Scientist: The target is an acyl-CoA thioesterase from Propionibacteriales, with this sequence: MTAAHSYELRVRWSDVDAYGHVNNVMYFEYFQEARIAFLADLSDTGDTMSRSNAFVLARLVVDYRRPIRFRSHPYEIRTRPTRLGRSSFDLRASIHDGEELLASSTAVLVGYDGAEQRTRQLDGAERDGIAARLQV

The starting binder is this nanobody, numbered sequentially: QVQLQESGGGLVQPGGSLRLSCAASGSSFSNMVMGWYRQAPGKQRELVAAITSSGRTNYADSVKGRFTISRDNAKNTVYLQMNSLKPEDTAVYYCTAVDTSTGEFYWGQGTQVTVSS

All structures and binding changes here are a model's predictions, not experimental observations.

Scientist: The first trial is V33A, in CDR1, where valine rests against the target's A131 and A132. Does it retain, exceed or fall short of the binding of the parent, our best design so far?

Colleague: It falls far short in the prediction, and no reliable complex emerges. Alanine probably cannot reach across to two side chains as small as its own.

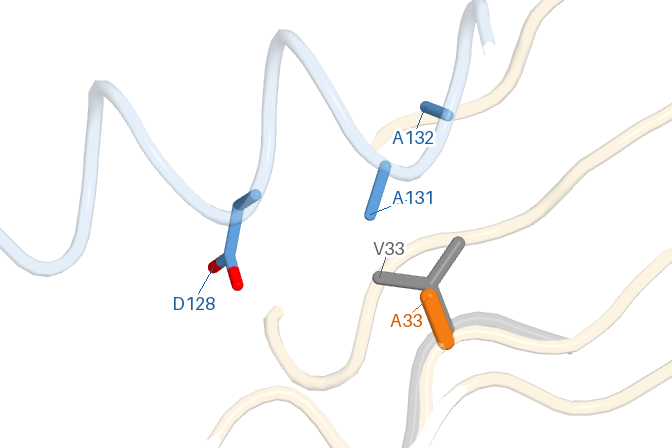
V33A overlaid on the parent's pose, with the old side chain gray, the new one orange, and target residues D128, A131 and A132 blue. Only one of the repeated predictions is pictured each time, with dashes for its possible hydrogen bonds; the discussion ignores those that don't recur across predictions.

Scientist: In CDR3, S101 hydrogen-bonds through its backbone to the target's R127. What is the effect of S101H?

Colleague: Neutral, as predicted, so the parent stays. Histidine only grazes the target's R86 and R127, while the binder's Y37 picks up contact with target Q135. The lost hydrogen bond seems dispensable.

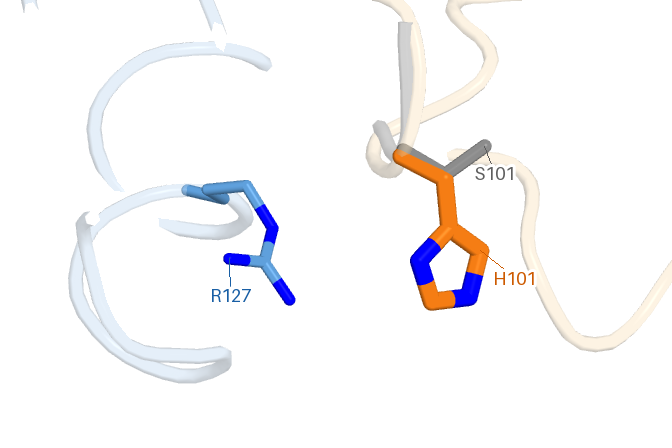
S101H beside target R127.

Scientist: Its neighbor T100 both lies against the target's R127 and bonds to it through the backbone. Explain what T100Y does.

Colleague: It greatly impairs predicted binding, leaving no trustworthy pose. A bulky aromatic ring probably cannot fit where threonine sits close to the target helix.

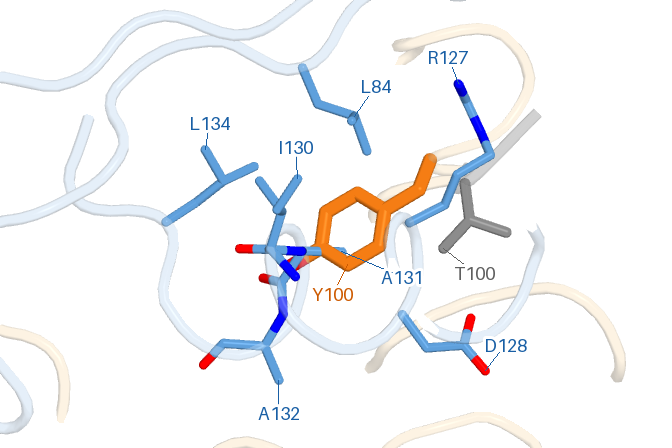
T100Y on the parent's pose, near target R127, D128 and A131.

Scientist: G103, also in CDR3, just brushes the target's L84 and R127. How does G103N measure up to the parent?

Colleague: Its modelled binding falls well short, without a convincing docked position. A polar amide may be a poor partner for the target's leucine, though such faint contacts make that tentative.

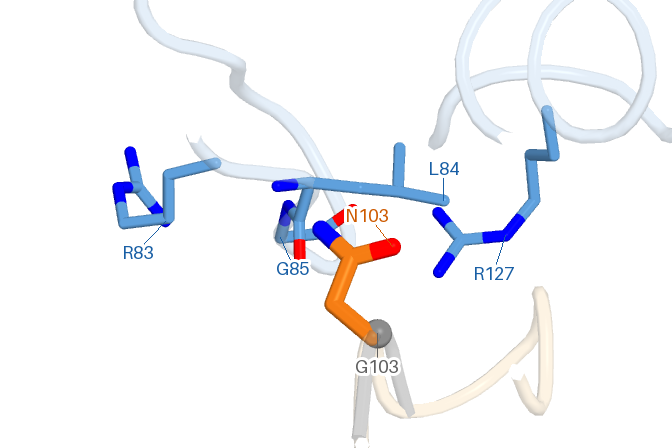
G103N on the parent's pose, near target L84, G85 and R127.

Scientist: N58 in CDR2 hydrogen-bonds to the backbone of target A132, and T102 in CDR3 skims target L84 and R127. What is the effect of N58Q+T102M?

Colleague: Strongly negative in the prediction, with no dependable complex. Glutamine's extra carbon could misplace the bonding amide, but methionine could equally be responsible.

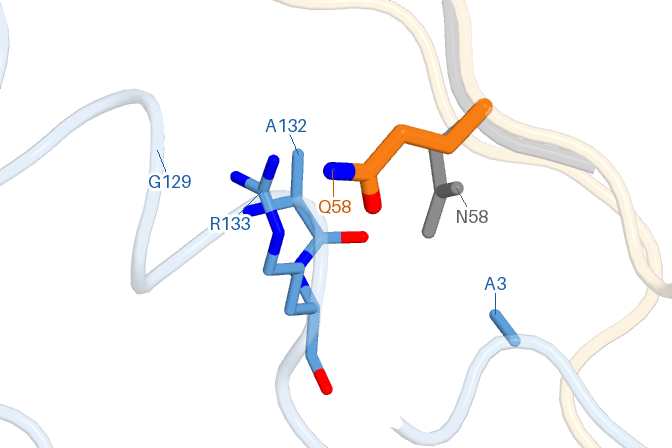
N58Q from the double mutant, on the parent's pose near target A132 and R133.

Scientist: A50 in CDR2 sits against the target's A132. Explain what A50F does to binding.

Colleague: It severely impairs computed binding, and the nanobody finds no clear placement. Two alanines in contact suggest a narrow gap, with little room for a phenyl ring.

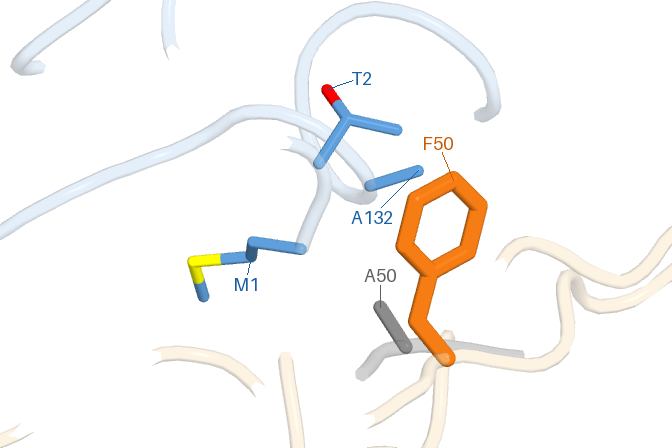
A50F with target M1, T2 and A132.

Scientist: F105 in CDR3 lies against the target's L134 and V136. Does F105M retain, exceed or fall short of the parent's binding?

Colleague: It exceeds it in the prediction and becomes the parent. Methionine keeps V136 but gives up L134, so the contacts alone don't explain the gain. A flexible hydrophobic chain may settle against the target's tail more easily than a rigid ring.

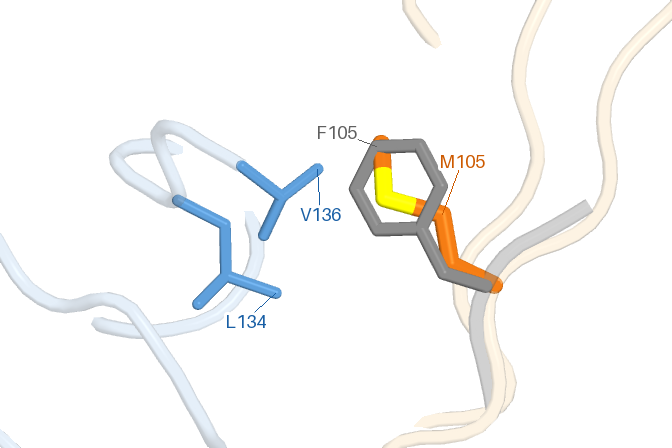
F105M beside target L134 and V136.

Scientist: T52 in CDR2 rests on the target's D128, while T102 lightly touches target L84, G85 and R127. What is the effect of T52H+T102I?

Colleague: Negative, and heavily so in the model, which offers no credible pose. Histidine may crowd the helix at D128, but its effect can't be separated from isoleucine's.

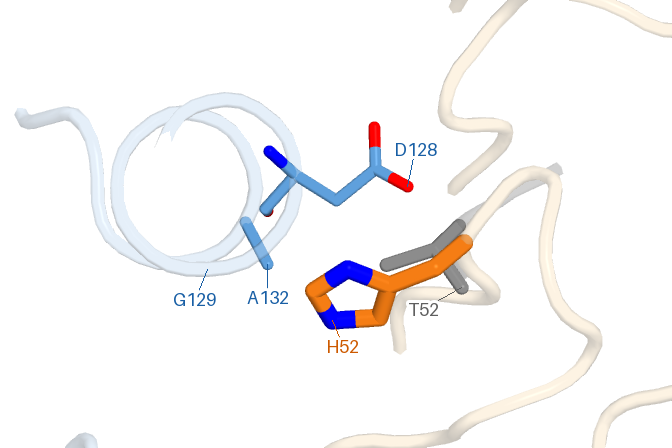
T52H from the double mutant, with target D128, G129 and A132.

Scientist: The parent's M105 contacts the target's V136. Explain what M105R does.

Colleague: It sharply impairs predicted binding, and no reliable arrangement remains. Arginine is flexible too, but it brings a charge to a nonpolar patch. Phenylalanine and methionine both dock, so hydrophobic character probably matters here.

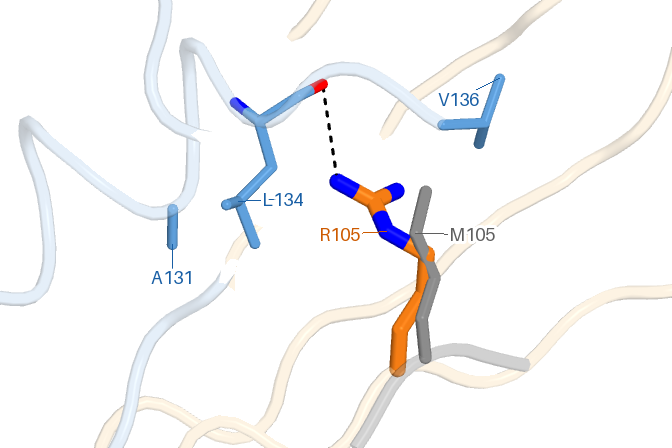
M105R with target A131, L134 and V136.

Scientist: Back to the binder's A50, against target A132. Where does A50I stand relative to the parent?

Colleague: It falls short in predicted binding. Isoleucine still meets A132, but the nanobody shifts. Its Y37 and N58 lose their hydrogen bonds to the backbone of target L134 and A132, and its L47 leaves target R133 and gains M1. New bonds from binder S53 to target D128 don't compensate. The added bulk probably pushes the interface out of register.

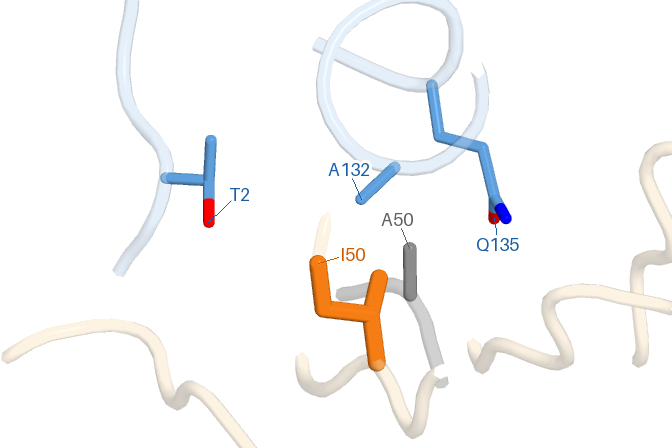
A50I with target T2, A132 and Q135.

Scientist: The binder's T52 leans on target D128, and its S101 has that backbone bond to target R127. What is the effect of T52S+S101T?

Colleague: Negative, by the prediction. Serine still meets D128, but T101 hardly reaches R127. Binder S53 gains a hydrogen bond to D128, while binder L47 loses target R133. The missing methyl at 52 may loosen the fit, though either mutation could contribute.

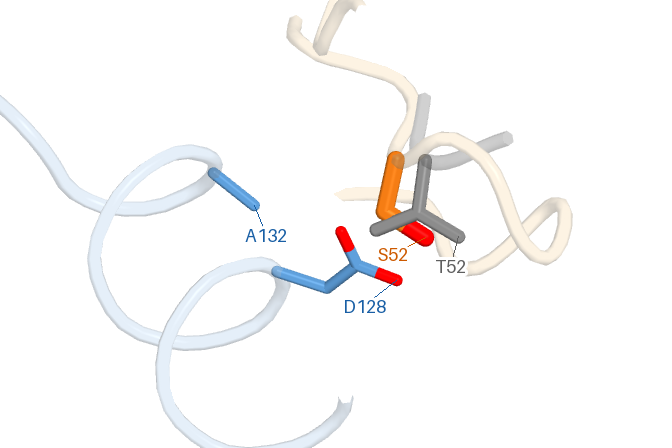
T52S from the double mutant, with target D128 and A132.

Scientist: Explain what N58K does, given that the asparagine bonds to the backbone of target A132.

Colleague: It impairs modelled binding. Lysine loses that bond and lies against the target's R133, bringing two positive charges together. Both changes plausibly cost something.

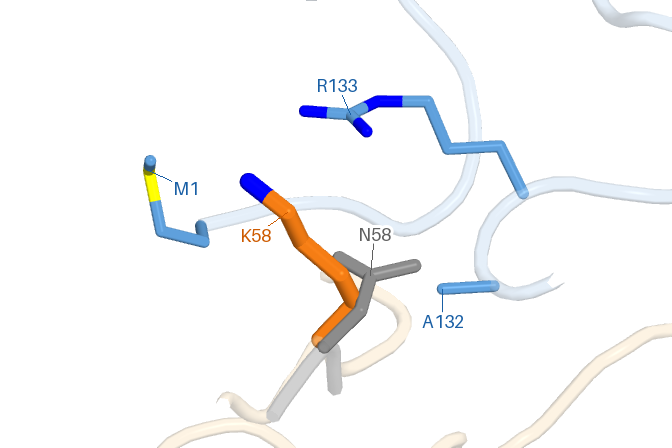
N58K with target M1, A132 and R133.

Scientist: Does T52Y, replacing the threonine that touches target D128, retain, exceed or fall short of the parent's binding?

Colleague: It falls far short in the prediction, with no well-defined complex. Tyrosine is probably too large to lie against this face of the helix.

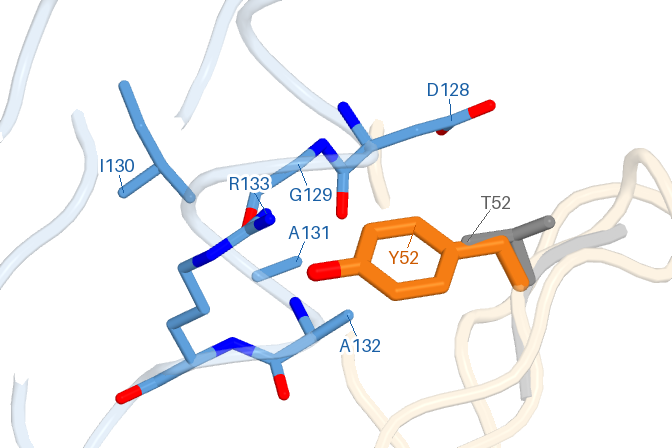
T52Y on the parent's pose, near target D128, G129 and A132.

Scientist: The binder's T102 makes only glancing contact with target L84, G85 and R127. What is the effect of T102D?

Colleague: Neutral in the model, so the parent is unchanged. Aspartate grazes target L84, G85 and R86 without forming a salt bridge. The position is probably too peripheral for the charge to matter much.

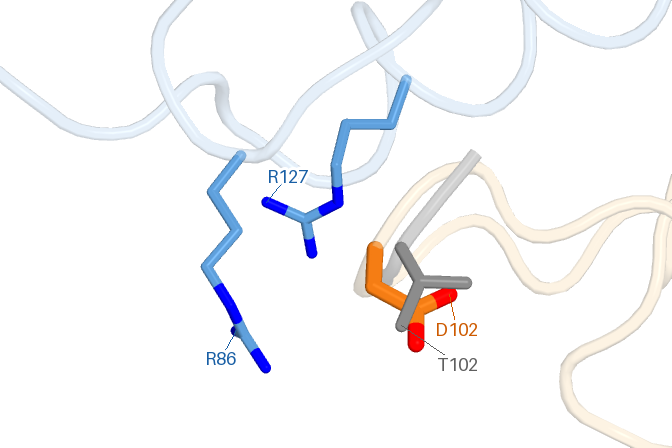
T102D near target R86 and R127.

Scientist: N31 in CDR1 has no consistent contact with the target, and G103 just brushes target L84. Explain what N31K+G103L does.

Colleague: It enhances predicted binding, and this variant becomes the parent. K31 still has no stable partner, whereas L103 nestles against target L84, G85 and R86. Binder L47 gains contact with target A3 and a backbone bond to Q135, and binder S53 bonds to target D128. Binder V98 lets go of target L134, and S101 loses its bond to target R127.

Leucine's nonpolar packing is the likelier cause, and would fit asparagine's poor showing there, but neither mutation is tried alone.

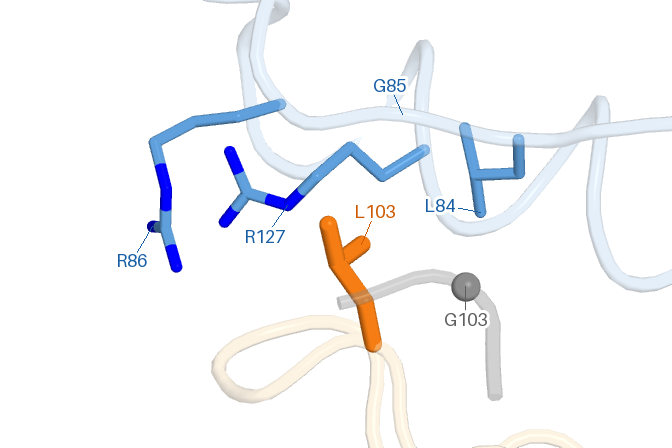
G103L from the double mutant, with target L84, G85, R86 and R127.

Scientist: In this parent, T52 still rests on target D128. How does T52S by itself compare?

Colleague: It falls far short in computed binding, yielding no reliable pose. Serine keeps the hydroxyl but lacks the methyl, so threonine's branched shape seems to matter. The contacts don't explain why the drop is steeper than with T52S+S101T on the earlier parent.

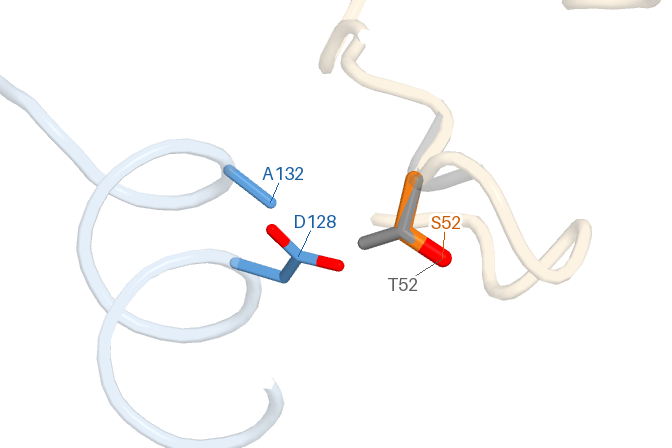
T52S on the parent's pose, with target D128 and A132.

Scientist: Which design is best overall?

Colleague: The one carrying N31K+G103L+F105M, which is predicted to bind far better than the start, with a confidently modelled interface: QVQLQESGGGLVQPGGSLRLSCAASGSSFSKMVMGWYRQAPGKQRELVAAITSSGRTNYADSVKGRFTISRDNAKNTVYLQMNSLKPEDTAVYYCTAVDTSTLEMYWGQGTQVTVSS

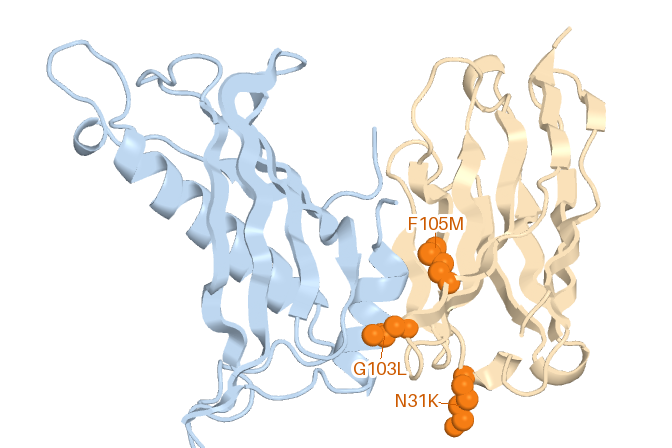
The final complex, with the target pale blue, the binder pale orange and side chains that differ from the start as orange spheres.

Scientist: What does this target want from a binder?

Colleague: The predictions favor a close fit along the target's C-terminal helix and tail, from R127 to V136. The binder's V33, A50, T52 and T100 meet the helix and should stay compact. Larger residues at 50, 52 and 100 fare badly, and so does trimming 33 or 52.

Hydrogen bonds hold the edges: binder N58 and Y37 reach the backbone of target A132 and L134, and binder S53 and T100 reach target D128. Binder R56 forms a salt bridge with target D44, and framework residues R45, L47 and W107 hold the tail, though of these polar and framework contacts only positions 58 and 100 are varied.

The predictions also favor hydrophobic side chains in CDR3: methionine at 105 against target V136, and probably leucine at 103 against target L84 to R86. Positions 101 and 102 tolerate some change. They disfavor arginine at 105, asparagine at 103, and a positive charge at 58, beside the target's R133.